# Changes to a minibinder against Vibrio nucleoside 2-deoxyribosyltransferase

The surface this binder covers on Vibrio nucleoside 2-deoxyribosyltransferase spans a helix, neighbouring loops and a stretch of β-sheet. The 83-residue minibinder meets it with helices 2 and 3 and the loop between them. All structures and binding effects here come from computation, not measurement.

Target sequence: MKKVYIAGPMTGLPEINKPAFFAMEEELKSRGCIVMNPAILPDGFEWEEYMHICIPMMACCDTVVFLDGWQLSKGARLEYDKAVEMGKQLVTKPLLESKVA

Starting binder, the first running best: NMKAIIAQKAVAKLEKDPTMDNFLEAKKAISDIFKYFMDEYGGDGYLDEDALGDEDKLLLQQGFTMFVTLHKLFAIVLELMAQ

Here is the predicted structure of the unmutated complex.
């Protein structure tokens, strides 16, 4: 059973893009994954505090899924770098570009 | 564009020799493309692609494409390291 962390763009007010995080969580759960979704965290913390929380969350997973736009997000790019350092599986296009009609 | 050329060369090197060192070189070169966009157009997940000139649209698309390739190659690097 895969443990999956969801990474993607969020602003200093992480309410932006939360629907995309929760939609991905539902899809991953339907595939039998255990999901770590940072969008459950409360609003109002500083960017550095979110990173301090989220890196350990990601470390507990074997796979990181990156939502569209992650390449332009400072937080998601940091998580990408950390996921590489930790040897996590990286998933981007197969889940978001699925040809499932 | 020089950033695209540097990244393309790094990806080609990685395709030919999938090592962690070559992966990290490609990752940095591709990441520099997106750092340019974050510095020029605002850096937290928002980019109005319709406001881009043709040269910047091409560079952005090249960056997206190369990251897809990079992720596929990372799986190969990890697989080889496990042997």
């Amino acid at each position: 059973m895969k443990k999956v962390y969801i990474a993607g763009p969020m602003t200093g007010l992480p309410e932006i893009n939360k629907p995309a995080f929760f939609a991905m969580e539902e899809e991953l759960k339907s595939r039998g994954c255990i999901v770590m979704n940072p969008a459950i965290l409360p609003d109002g913390f500083e960017w550095e505090e979110y990173m301090h929380i989220c890196i350990p969350m990601m470390a507990c997973c074997d796979t990181v899924v990156f939502l569209d736009g992650w390449q332009l997000s400072k937080g998601a790019r940091l998580e990408y770098d950390k996921a590489v350092e930790m040897g996590k599986q990286l998933v981007t296009k197969p889940l978001l570009e699925s040809k499932v009609a | 564009n020089m950033k695209a050329i540097i990244a393309q060369k790094a990806v080609a090197k990685l395709e030919k020799d999938p090592t962690m060192d070559n992966f990290l070189e490609a990752k940095k070169a591709i990441s520099d493309i997106f750092k340019y966009f974050m510095d020029e157009y605002g850096g937290d997940g928002y980019l109005d692609e319709d406001a881009l000139g043709d040269e910047d649209k091409l560079l952005l698309q090249q960056g997206f494409t190369m990251f897809v390739t990079l992720h596929k190659l990372f799986a190969i690097v990890l697989e080889l390291m496990a042997q």

## Leu78→Met

Is it correct that Leu78→Met outperforms the running best?

Prediction: No, it underperforms. Leu78, in binder helix 3, rests against the target's loop residue Gly87. The methionine variant cannot be placed reliably, so the cause is unclear.

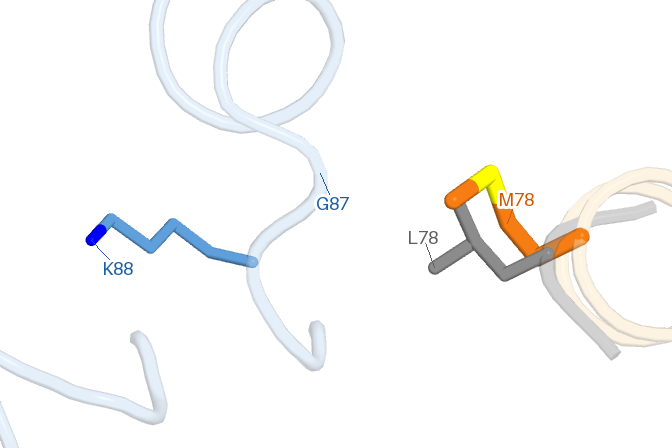
Leu78→Met near target Gly87 and Lys88, with the old side chain gray, the new one orange and target residues blue. Each close-up shows one of several predicted models, with close polar atoms joined by dashes; the discussion ignores those that don't recur across predictions.

## Lys35→Asp

Would Lys35→Asp be worth keeping?

Prediction: Yes, modelled binding improves, and the change is carried forward. Lys35, in binder helix 2, has no stable target partner, whereas aspartate forms a salt bridge with target Arg77. Replacing a like charge with an opposite one probably explains the gain.

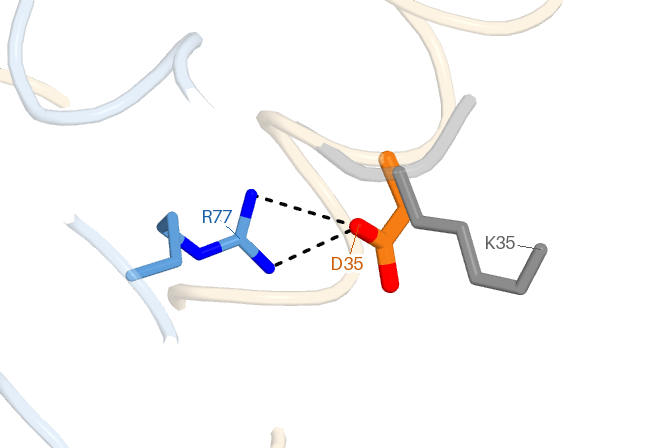
Lys35→Asp beside target Arg77.

## Phe67→Asp

How does Phe67→Asp fare against the running best?

Prediction: About equally, so it is not adopted. Phe67, in binder helix 3, lies against target Trp70, Gln71 and Tyr80. Aspartate loses Tyr80 but adds a hydrogen bond to Gln71, while binder Met38 reaches target Arg77. The gains and loss may cancel.

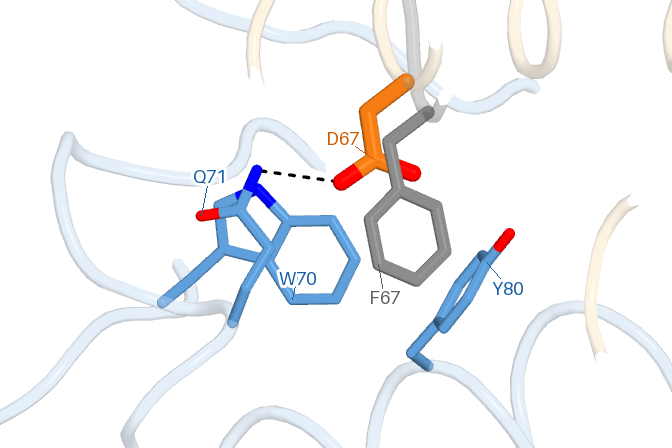
Phe67→Asp with target Trp70, Gln71 and Tyr80.

## Ser31→Asp

Does Ser31→Asp outperform the running best?

Prediction: No, it falls far behind. Ser31, in binder helix 2, only grazes target Arg77, and the variant has no dependable bound structure. A larger, charged group one turn from binder Asp35 may be hard to accommodate.

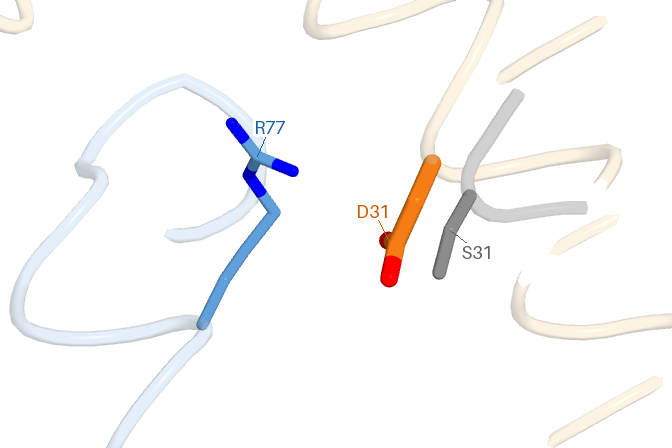
Ser31→Asp near target Arg77.

## Leu70→Phe

If adopted, would Leu70→Phe help?

Prediction: No, expected binding declines sharply. Leu70, in binder helix 3, lightly brushes target Tyr80. The variant's placement is uncertain, so crowding by the ring is only a possible explanation.

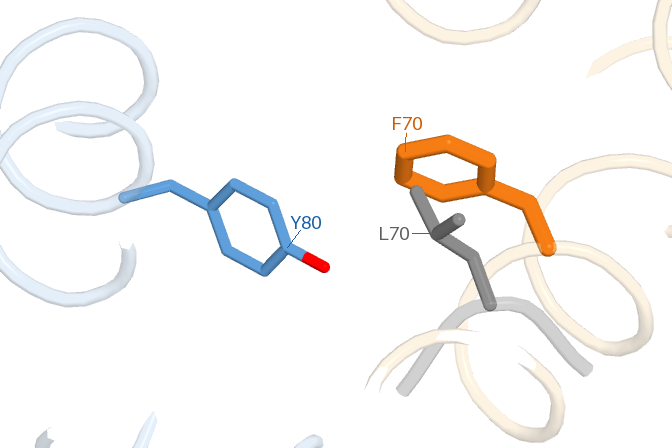
Leu70→Phe near target Tyr80.

## His71→Phe

How does His71→Phe compare with the running best?

Prediction: It fares far better and is carried forward. His71, in binder helix 3, touches target Trp70, Tyr80, Leu90 and Thr92, and hydrogen-bonds to Tyr80. Phenylalanine gives up that bond but keeps these neighbours and adds target Phe66, Val91 and Leu95. Binder Lys27 also settles against target Asp81. This largely nonpolar pocket seems to reward filling more than hydrogen bonding.

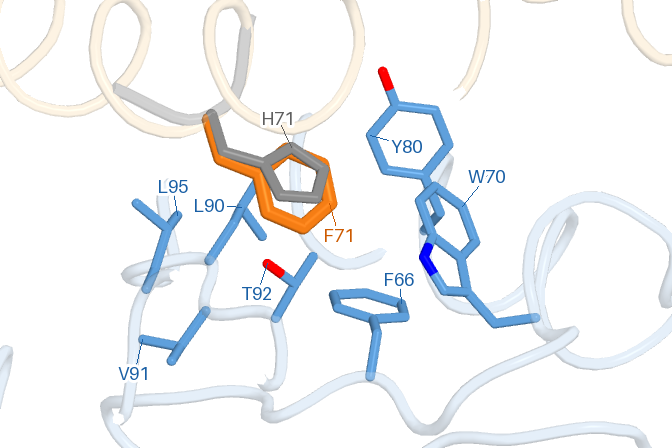
His71→Phe among target Phe66, Trp70, Tyr80, Leu90, Val91, Thr92 and Leu95.

## Phe67→Asp alongside binder Phe71

Does Phe67→Asp outperform the running best in this setting?

Prediction: Yes, and it becomes the running best. Aspartate again trades contact with target Tyr80 for a hydrogen bond to Gln71, staying against Trp70. Binder Ser31 and Met38 gain contacts with target Arg77, and binder Asp44 with target Lys74. Packing is lost between binder Lys27 and target Asp81, and between binder Phe34 and target Leu72. The change was neutral earlier, so binder Phe71 may make the ring at 67 dispensable.

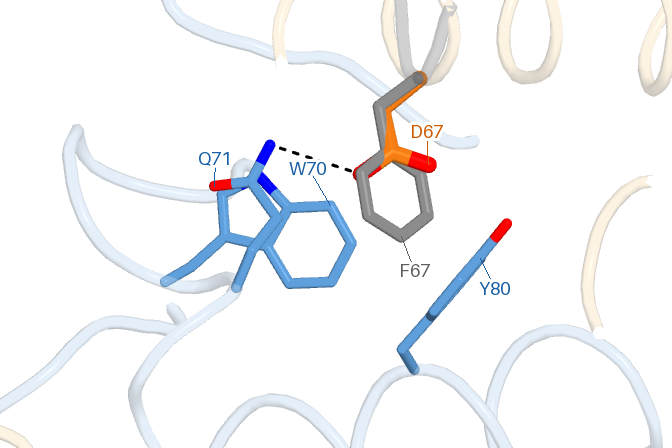
Phe67→Asp beside target Trp70, Gln71 and Tyr80.

## Phe37→Arg

Would Phe37→Arg be worth keeping?

Prediction: No, computed binding drops steeply. Phe37, in binder helix 2, scarcely meets target Leu72, and the variant yields no trustworthy pose. The ring may support the binder's own fold.

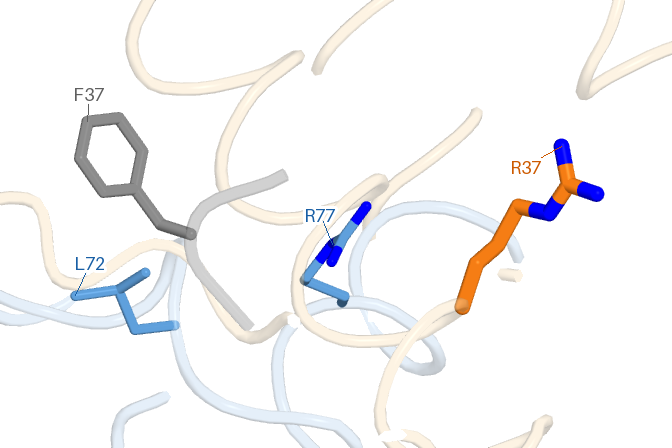
Phe37→Arg, laid onto the earlier design's pose, near target Leu72 and Arg77.

## Phe71→Val

How does Phe71→Val fare against the running best?

Prediction: It fares worse. Valine keeps target Leu90, Val91, Thr92 and Leu95 but loses the aromatic Phe66, Trp70 and Tyr80. It appears too short for the pocket, despite contacts regained elsewhere.

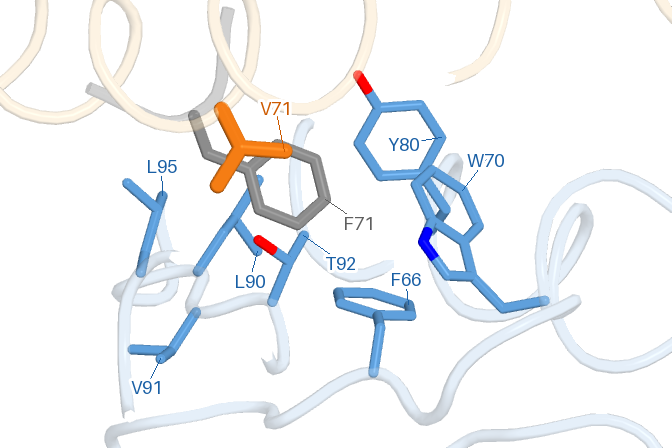
Phe71→Val with target residues including Phe66, Trp70, Tyr80 and Leu90.

## Phe71→Leu

Is it correct that Phe71→Leu beats the running best?

Prediction: No, it underperforms. Within the pocket, leucine retains only target Tyr80 and Leu90. Hydrophobicity alone seems a poor substitute for a broad, flat ring.

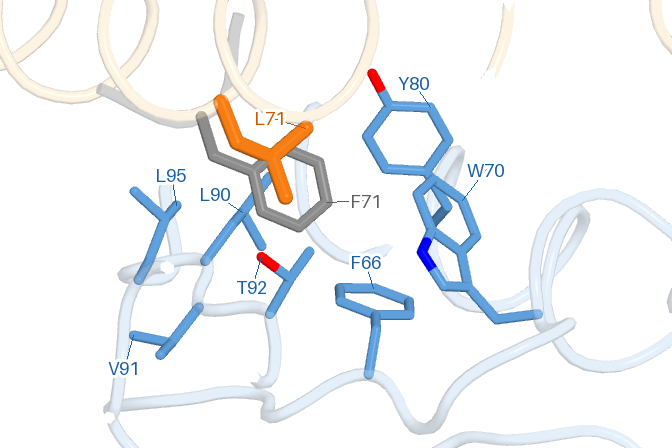
Phe71→Leu with target residues including Phe66, Trp70, Tyr80 and Leu90.

## Leu70→Tyr

Is Leu70→Tyr worth adopting?

Prediction: No, modelled binding is far weaker. Tyrosine leans on target Tyr80 and hydrogen-bonds to it, but binder Ser31, Asp67 and Val68 lose contacts with target Arg77, Trp70 and Leu95, respectively. The ring may shift how the binder sits.

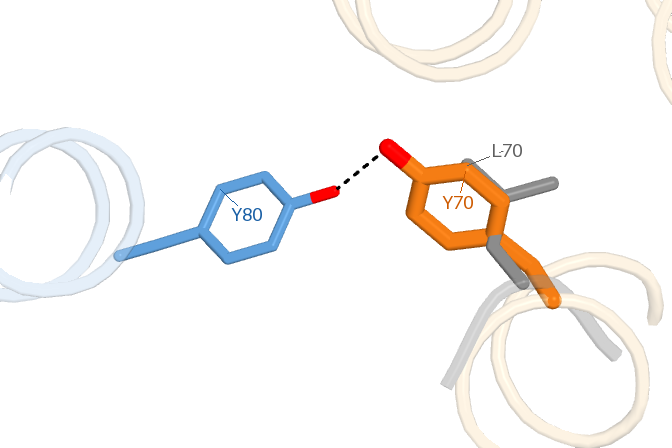
Leu70→Tyr beside target Tyr80.

## Phe71→Asp

How does Phe71→Asp compare with the running best?

Prediction: It fares far worse. Aspartate touches and hydrogen-bonds to target Thr92 but abandons the rest of the pocket, and binder Val68 and Lys72 lose target Leu95. A charge in these nonpolar surroundings is probably costly.

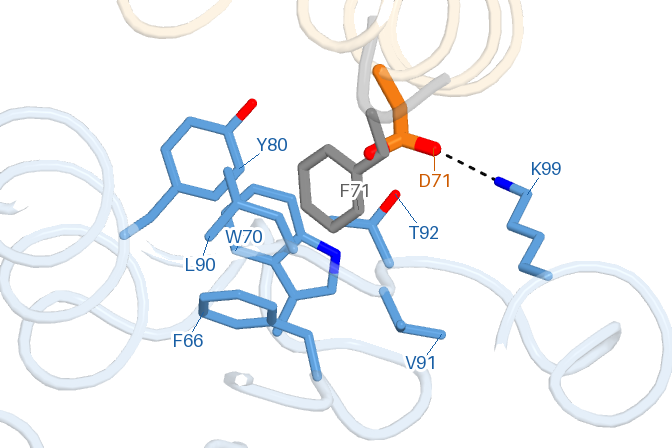
Phe71→Asp with target residues including Trp70, Tyr80, Leu90 and Thr92.

## Phe64→Trp

Does Phe64→Trp outperform the running best?

Prediction: No, it is on par and is not kept. Phe64, in binder helix 3, rests on target Gln71, which tryptophan merely skims. Binder Phe34 regains target Leu72, perhaps compensating.

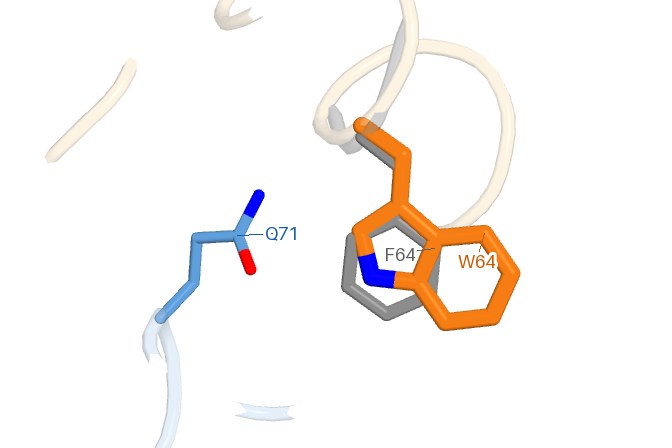
Phe64→Trp near target Gln71.

## Asp44→His

Would Asp44→His be worth keeping?

Prediction: Not especially; expected binding barely changes. Asp44, in the binder's loop, touches target Lys74 and hydrogen-bonds to its backbone. Histidine only brushes target Leu13 and Leu72, suggesting that the lost bond contributes little.

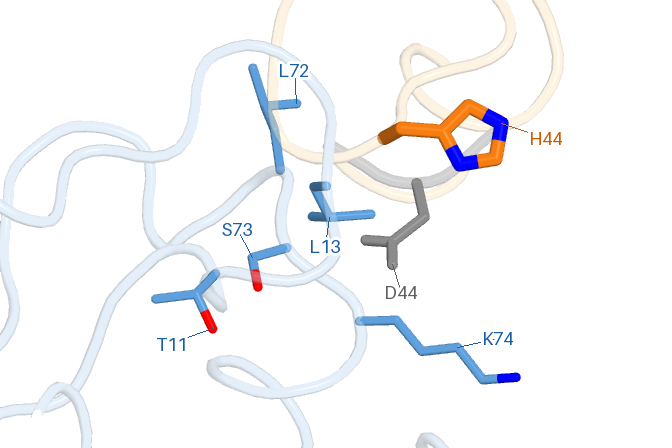
Asp44→His near target Thr11, Leu13, Leu72, Ser73 and Lys74.

## Met38→Gln

How does Met38→Gln fare against the running best?

Prediction: About equally, so methionine stays. Met38, in binder helix 2, lies against target Leu72 and Arg77. Glutamine instead hydrogen-bonds to the Leu72 backbone, while binder Asp44 loses its packing against target Lys74. The exchange appears roughly even.

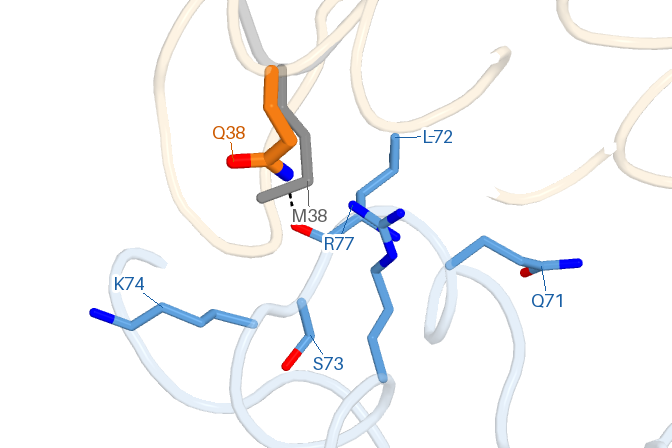
Met38→Gln with target Gln71, Leu72, Ser73, Lys74 and Arg77.

## Phe74→Gly

Is it correct that Phe74→Gly outperforms the running best?

Prediction: No, it does far worse. Phe74, in binder helix 3, covers target Val84, Gly87 and Leu90. Glycine makes no lasting target contact, and packing elsewhere against target Trp70, Lys74 and Arg77 is lost. Besides uncovering a nonpolar patch, glycine may loosen the helix.

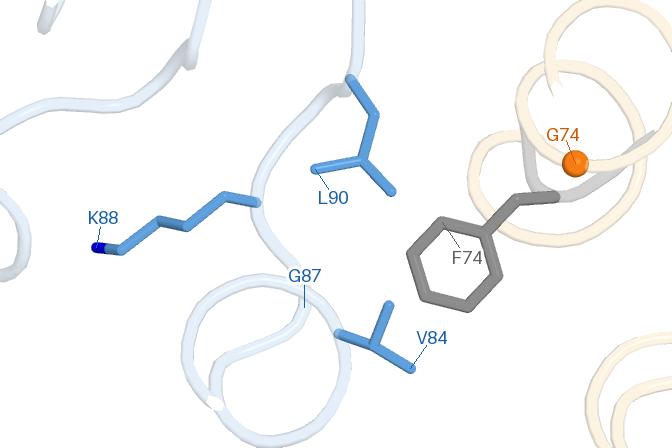
Phe74→Gly near target Val84, Gly87, Lys88 and Leu90.

## Phe64→Tyr

Is Phe64→Tyr worth adopting?

Prediction: Not especially; computed binding hardly moves. Tyrosine rests on target Gln71 as phenylalanine does, and binder Phe34 regains target Leu72. The hydroxyl seems to add little.

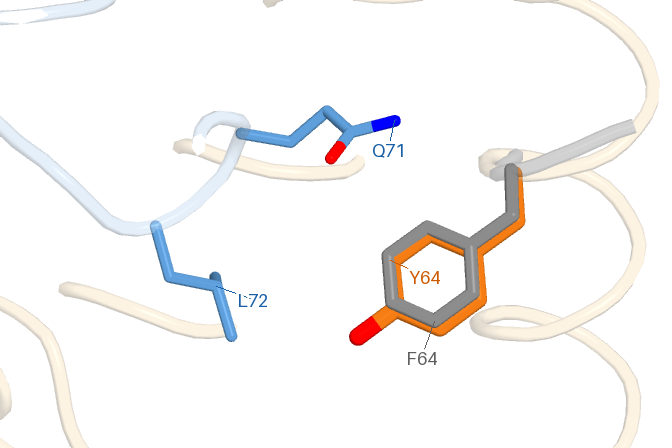
Phe64→Tyr beside target Gln71 and Leu72.

## Leu70→His

How does Leu70→His compare with the running best?

Prediction: It fares far worse. Histidine gains a hydrogen bond to target Tyr80, while binder Ser31 loses one to target Arg77. Together with the phenylalanine and tyrosine variants, this suggests that rings fit poorly here, whatever their polarity.

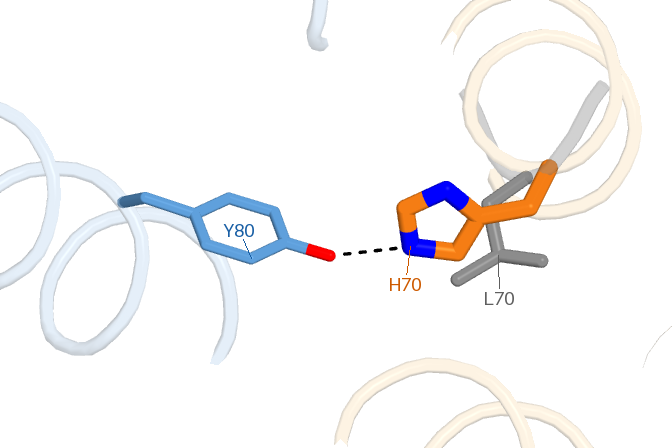
Leu70→His beside target Tyr80.

## Lys35→Asp + Phe67→Asp + His71→Phe

The overall best carries these three changes. It is predicted to bind far better than the start, with a confidently modelled interface.

Final binder: NMKAIIAQKAVAKLEKDPTMDNFLEAKKAISDIFDYFMDEYGGDGYLDEDALGDEDKLLLQQGFTMDVTLFKLFAIVLELMAQ

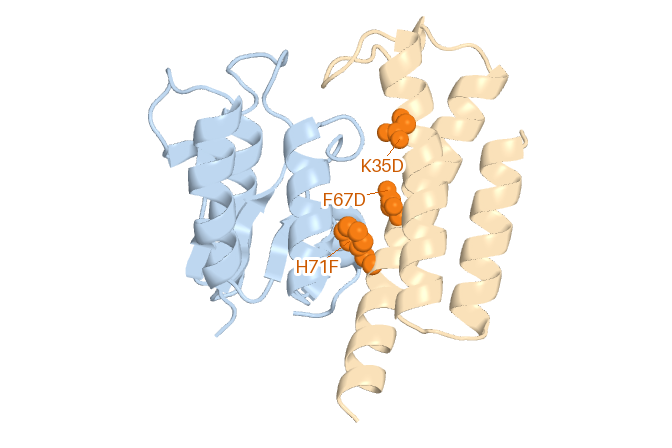
The whole final complex, with the target pale blue, the binder pale orange and side chains that differ from the start as orange spheres.

## What this target wants

The predictions favor phenylalanine at binder positions 71 and 74. The first fills the pocket around target Phe66, Trp70, Tyr80 and Leu90, and the second covers the patch at target Val84 and Gly87. They also favor aspartate at binder 35, opposite target Arg77, and at binder 67, beside target Gln71, although the latter helps only once binder Phe71 is present.

Binder positions 38, 44 and 64 tolerate the changes tried, without gain. Binder Ser31, Phe37, Leu70 and Leu78 are best retained despite their modest contacts. The predictions argue against smaller or polar side chains at binder 71, glycine at 74 and rings at 70, even when a change offers a new hydrogen bond.